The target was the biotin carboxyl carrier protein of acetyl-CoA carboxylase from Alphaproteobacteria.

Target sequence: MGKISIDKSLIKDLSDLINENNLSEITVTQGRNSVKVARNIISSGPIVSHSNIVQSDDDINNKVIKETNLDHPGTVKSPMVGTIYLASSPEAKPFITVGQSVKEGDQLFIIEAMKTMNPVKSPFAGTVKEIIVKNEMSVEFDEALVIIDIS

Starting minibinder sequence: SYEPFYLELRFYSGTVLPFNIPLPKDGKRSVEYYLNIFRRDAERYIKRYNLSEEEQRTLKKFERWAEKYFRLYLRELAREIARRRLAANQ

All structures and binding effects described here were computed rather than measured, and they may be mistaken.

In the first round, Y12E/W65F lowered predicted binding. W65, on the binder's second helix, had lain against target L10, D13, L14, L17 and V28 and hydrogen-bonded to the L10 backbone. Phenylalanine preserved the packing but, lacking the indole NH, lost the bond. In the loop after the binder's first strand, E12 formed a salt bridge with target R39 but gave up tyrosine's packing against R39 and S24. Either loss may have mattered, and neither mutation was kept.

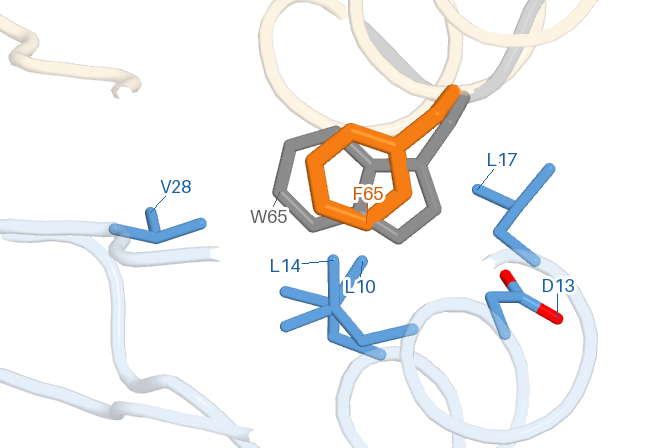
W65F beside target L10, D13, L14, L17 and V28, with the old side chain gray, the new one orange and target residues blue. Here and below, any dashes link polar atoms that lie close in one sampled model; a bond that most other predictions lack is treated as absent in the text.

When P4N/R10L/R44I was modeled, the stability of the complex was essentially unaffected. Binder position 4 lost its backbone hydrogen bond to target G31, and R44, on the first helix, lost its contacts, including a salt bridge with target E143. R10L removed the salt bridge with target E25 but preserved backbone pairing with S24 and E25. These salt bridges appeared dispensable, although new contacts by binder Y2 may have compensated. The parent sequence was retained.

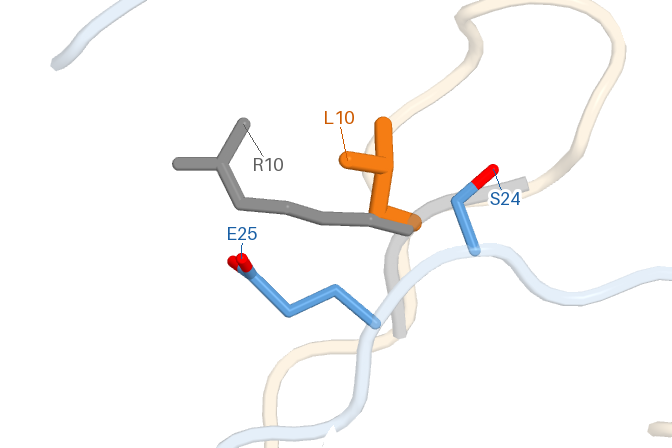
R10L next to target S24 and E25.

Introducing Y2V/Y12R/Y33F brought a decline in predicted binding, and the variant was dropped. Binder positions 2 and 33 lost their contacts with target M114 and E136, respectively. R12 still engaged target N22, but no longer packed against L23, S24 or R39, and it brought a positive charge close to R39. Repulsion was a plausible contributor, though the poorer packing echoed that of glutamate in the first round.

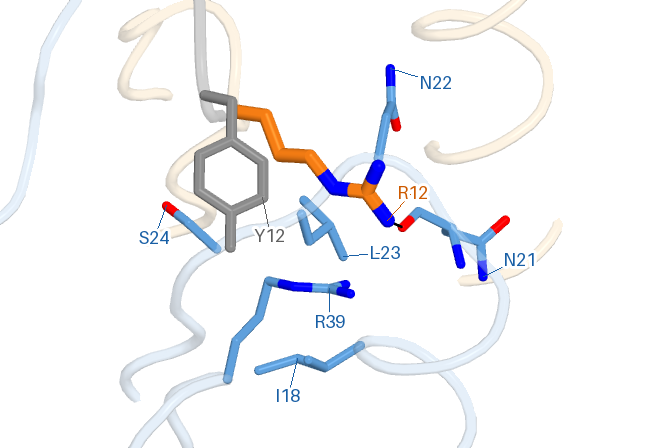
Y12R among target N22, L23, S24 and R39.

L7Y/K61R, within the binding region, was predicted to disfavor binding and was rejected. The binder could no longer be placed with confidence, so the new contacts were unknown. In the parent sequence, L7 on the first strand had only grazed target I26, T27 and V28, while K61 on the second helix had packed against target L17 and hydrogen-bonded to N21. A bulky, polar-tipped tyrosine may have fitted poorly beside the target strand.

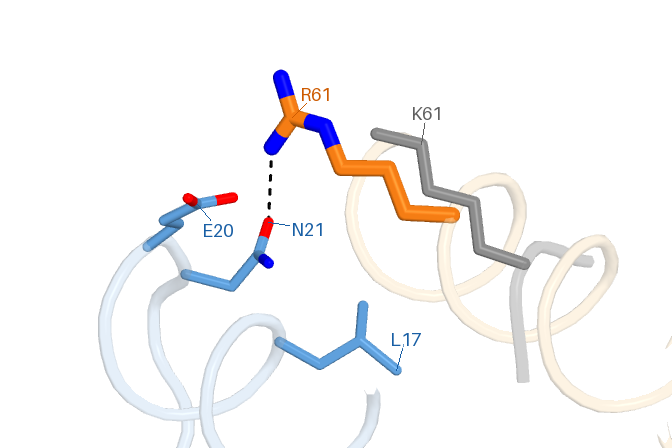
K61R near target L17, E20 and N21.

With R10K/K68Y, the modeled association seemed to deteriorate, and the parent sequence stood. Binder K10 maintained the backbone pairing but lost the salt bridge with target E25. On the second helix, Y68 still packed against target L10 but could not replace lysine's salt bridge with D13. Because the E25 bridge had been lost in round two without a net penalty, the D13 bridge was the likelier cause.

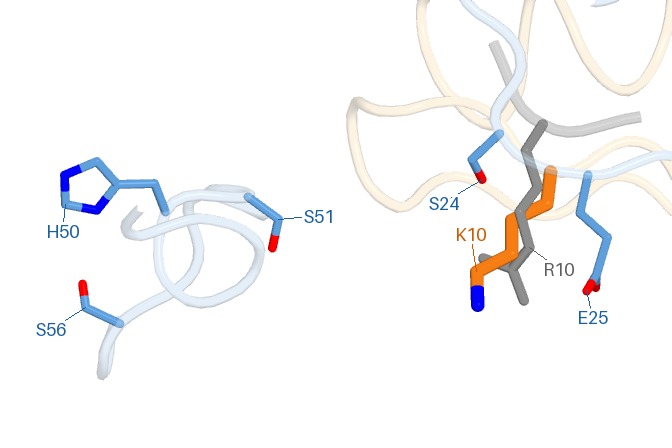
R10K with target S24 and E25.

In round six, V16A reduced predicted binding and was discarded. Neither valine nor alanine at this position on the binder's second strand made a steady contact with the target, so the contacts did not explain the result. Valine generally suits a β-strand better than alanine and may have supported the binder's own sheet.

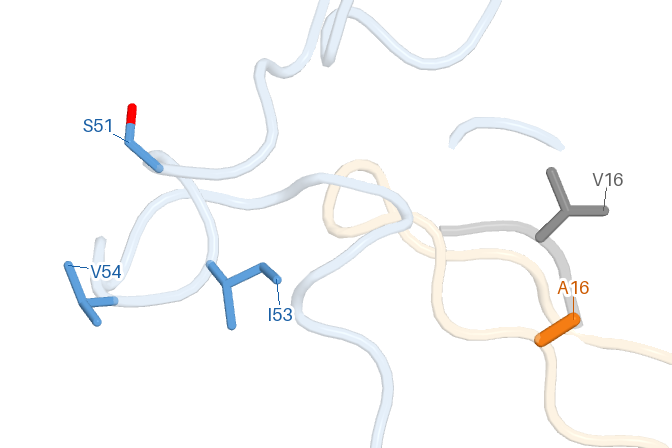
V16A near target S51, I53 and V54.

When L9Q/F11Q/T15I was modeled, the complex was strongly destabilized and no reliable binding mode emerged. Binder L9 and F11, on the first strand, had packed against target I26 and L23, whereas T15 had no stable contact. Placing polar glutamines against these aliphatic side chains probably disrupted a hydrophobic part of the interface. The variant went no further.

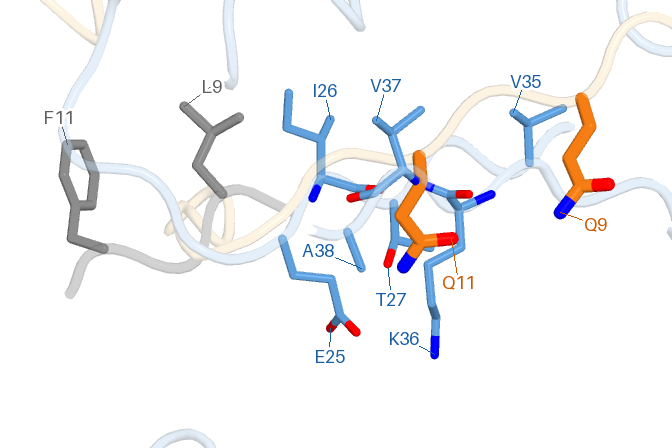
L9Q and F11Q near target E25, I26 and T27.

Introducing P22L/Y69F gave an improvement in predicted binding, and this variant became the parent sequence. On the binder's second helix, Y69F exchanged a hydrogen bond to target Q30 for packing against it, while keeping contact with I6 and L10. This largely nonpolar site may have preferred a ring without a hydroxyl. Binder position 22, on the second strand, had no steady target contact before or after, but an indirect contribution could not be excluded.

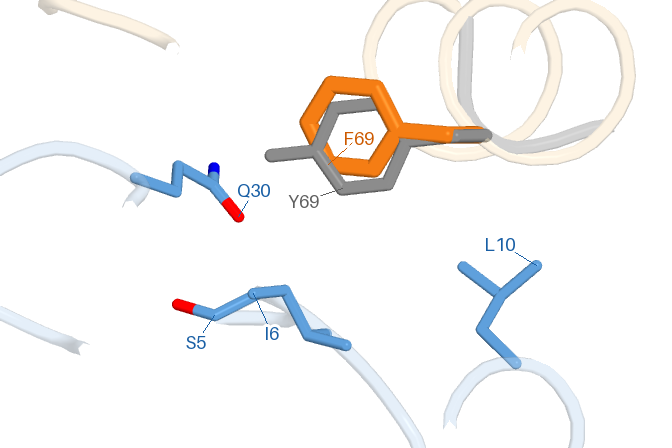
Y69F among target S5, I6, L10 and Q30.

L7F/Y73N disfavored binding in the model despite creating contacts, and was not adopted. Binder F7 packed against target V28, and N73, replacing a second-helix tyrosine that had scarcely reached target Q30, hydrogen-bonded to the backbone of target S5. The binder shifted, however, and its P4 lost the backbone bond to target G31 while its F5 left V28. The larger ring at position 7 may have displaced the strand.

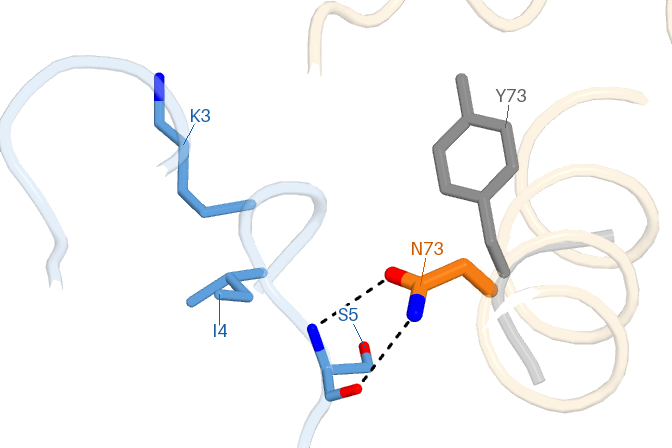
Y73N beside target K3, I4 and S5.

With E54S/W65M, the predicted association deteriorated sharply, leaving no trustworthy placement of the binder, and both mutations were abandoned. Binder E54, on the second helix, had hydrogen-bonded to target N22, and W65 had covered the target helix from L10 to L17 together with V28. A flexible methionine offered neither the broad face nor the hydrogen-bond donor of tryptophan, which probably mattered, although E54S could have contributed.

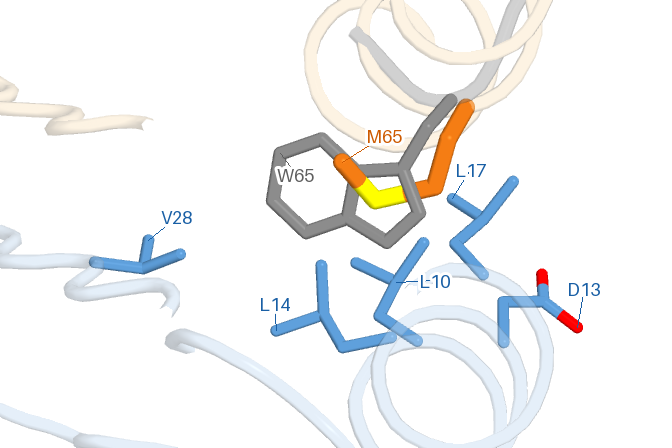
W65M against target L10, D13, L14, L17 and V28.

In round eleven, D41E/K61R/L72P weakened predicted binding and was set aside. Binder R61 reproduced lysine's contacts with target L17 and N21, and D41E removed only a marginal approach to target S138. L72P eliminated packing against target D7 and put proline into the binder's second helix. Since proline interrupts helical hydrogen bonding, it was the most plausible source of the decline.

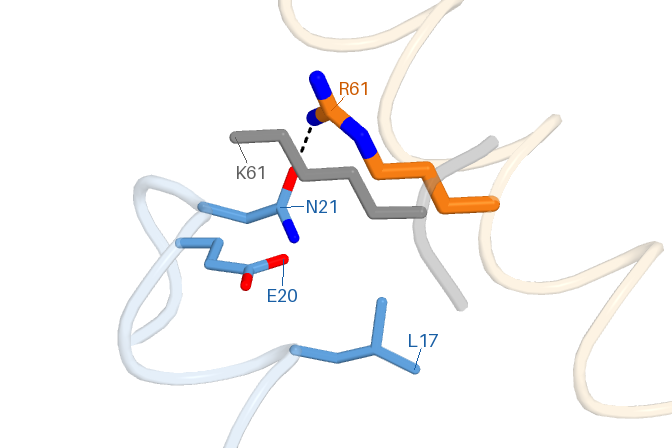
K61R alongside target L17, E20 and N21.

When P4M was modeled, the complex was stabilized, and the mutation entered the parent sequence. Methionine, near the start of the binder's first strand, kept the backbone hydrogen bond to target G31 but lost proline's packing against it, and binder F5 moved off target V28. The contacts therefore did not account for the gain. Removing proline's backbone constraint may have let the strand settle more comfortably.

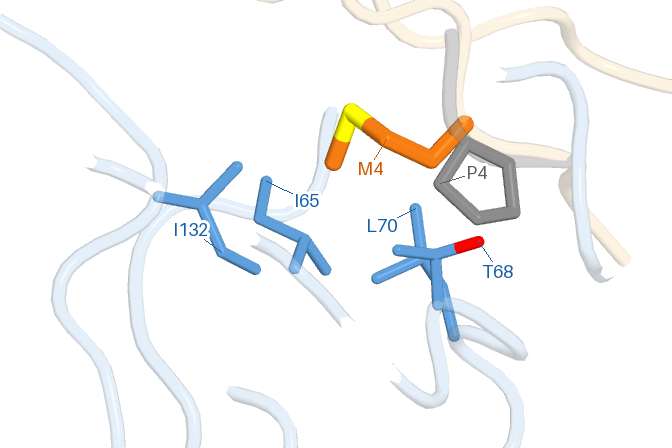
P4M near target I65, T68, L70 and I132.

Introducing Y6K produced no appreciable shift in predicted binding, so the parent sequence was unchanged. Like tyrosine, lysine at this first-strand position paired with the backbone of target T29 and packed against it. The interaction seemed to depend on the main chain more than on an aromatic ring.

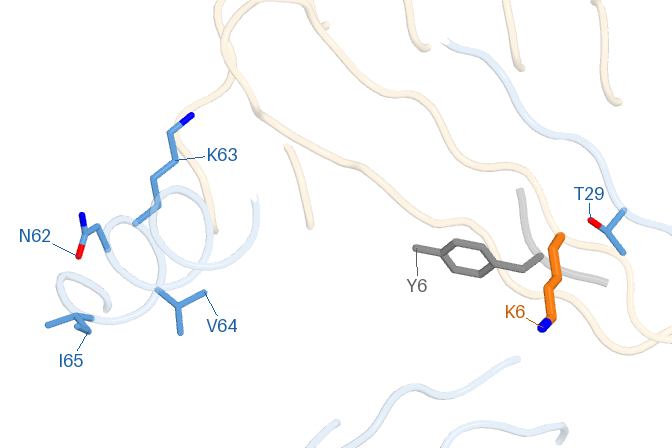
Y6K next to target T29.

L7K, within the same binder strand, was predicted to disfavor binding strongly and was rejected. No confident arrangement of the complex was obtained. Leucine had made only slight contact with target I26, T27 and V28, yet this single mutation showed how sensitive the position was. Lysine probably placed a charge in nonpolar surroundings, at the interface or in the binder's own core.

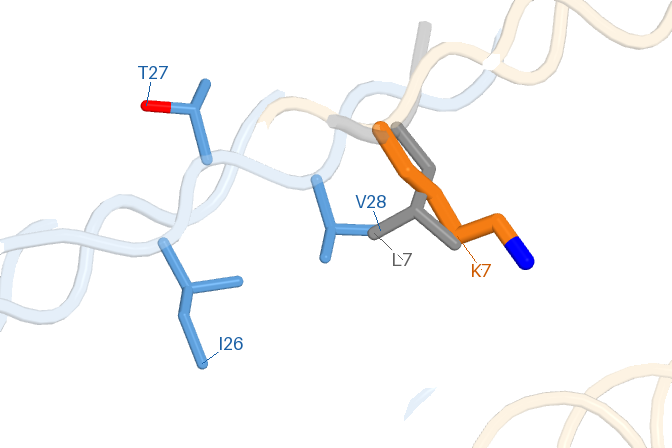
L7K near target I26, T27 and V28.

With L9A/Y12H/N20L, the modeled association seemed to deteriorate markedly, and the parent sequence was kept. Binder A9 no longer packed against target I26. H12 gained a hydrogen bond to the backbone of target L23 but lost contact with R39, while L20, on the binder's second strand, picked up target P79. As in round seven, removal of L9 accompanied a large decline, suggesting a need for hydrophobic bulk there.

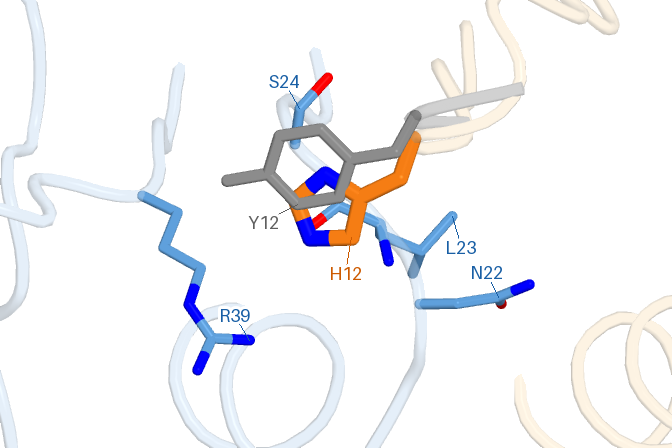
Y12H among target N22, L23, S24 and R39.

In round sixteen, E55Y kept predicted binding steady and was not adopted. Neither side chain at this position on the binder's second helix contacted the target consistently, which fitted the neutral result.

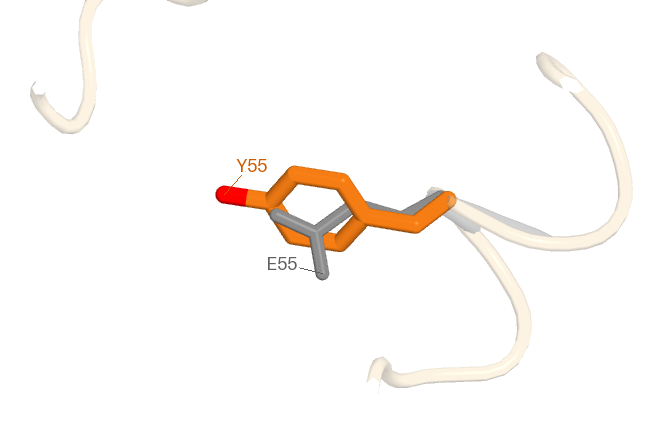
E55Y, with no target residue close enough to be drawn.

When Y6K/Y12M/E55Y was modeled, the complex gained stability, and all three mutations passed into the parent sequence. Binder K6 kept its backbone pairing with target T29, and Y55 only brushed target N22. Unlike glutamate, arginine and histidine, M12 preserved all of tyrosine's contacts with target N22, L23, S24 and R39, perhaps fitting better through its flexibility. The binder also shifted, bringing its E3, F5 and L7 into new interactions with target G31, Q30 and V28, respectively. Since Y6K and E55Y had each been neutral, Y12M was the likely driver, although the mutations may have acted jointly.

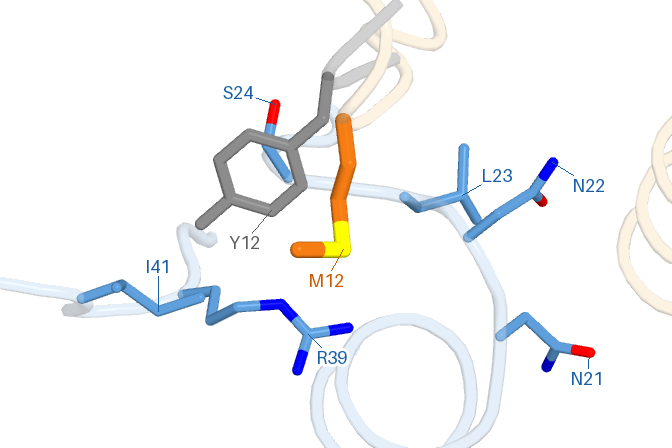
Y12M with target N22, L23, S24, R39 and I41.

Introducing F11L/F69Y led to a decline in predicted binding, and the variant was discarded. The smaller binder L11 hardly reached target N22 and L23, against which phenylalanine had packed. Binder Y69 regained the hydrogen bond to target Q30 but lost packing against S5, I6 and V28. As in round eight, the design with F69 fared better, though neither comparison isolated that residue.

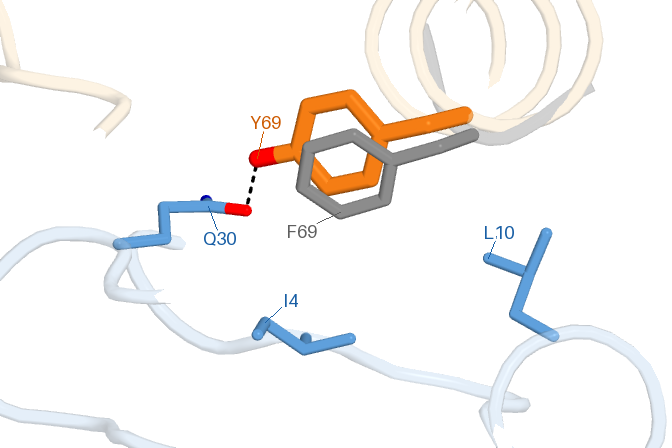
F69Y near target I4, L10 and Q30.

The best design overall was thus that of round seventeen. It carried P4M/Y6K/Y12M/P22L/E55Y/Y69F, had a confidently modeled interface and was predicted to bind far better than the starting design.

Final sequence: SYEMFKLELRFMSGTVLPFNILLPKDGKRSVEYYLNIFRRDAERYIKRYNLSEEYQRTLKKFERWAEKFFRLYLRELAREIARRRLAANQ

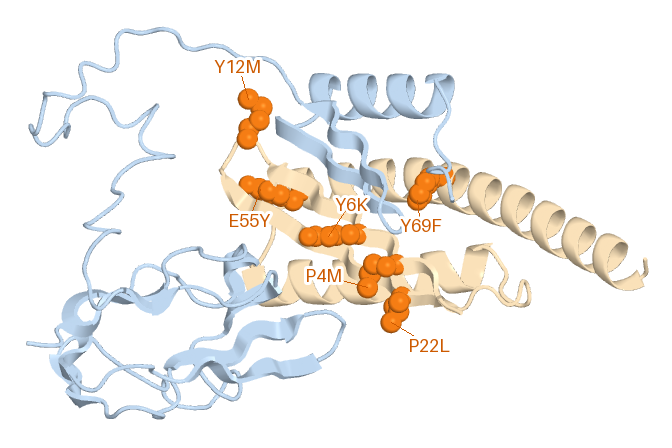
The final complex, with the target pale blue, the binder pale orange and the side chains that differ from the start as orange spheres.

Taken together, the predictions favored a binder that paired a strand with the target backbone from N22 to G31 and laid a helix against target L10, L14 and L17. Along the binder strand, positions 6 and 10 contributed backbone hydrogen bonds and appeared fairly tolerant of side-chain changes. The inferred preferences nearby were stricter: leucine at 7 and 9 and phenylalanine at 11, beside target V28, I26 and L23. Methionine was favored over proline at binder position 4, and an uncharged side chain able to pack as far as target R39, particularly methionine, seemed to suit position 12.

On the binder helix, the predictions favored tryptophan at 65 for its broad packing and backbone hydrogen bond, lysine at 68 opposite target D13, and phenylalanine at 69 against target I6 and L10, although these positions were only ever changed alongside others. They argued most clearly against lysine at binder position 7 and, less strongly, alanine at 16. More tentatively, they disfavored aromatic rings at 7, polar or smaller residues at 9 and 11, charge at 12, replacement of W65 and proline within the helix. A new hydrogen bond or salt bridge was generally a poor exchange for lost hydrophobic packing.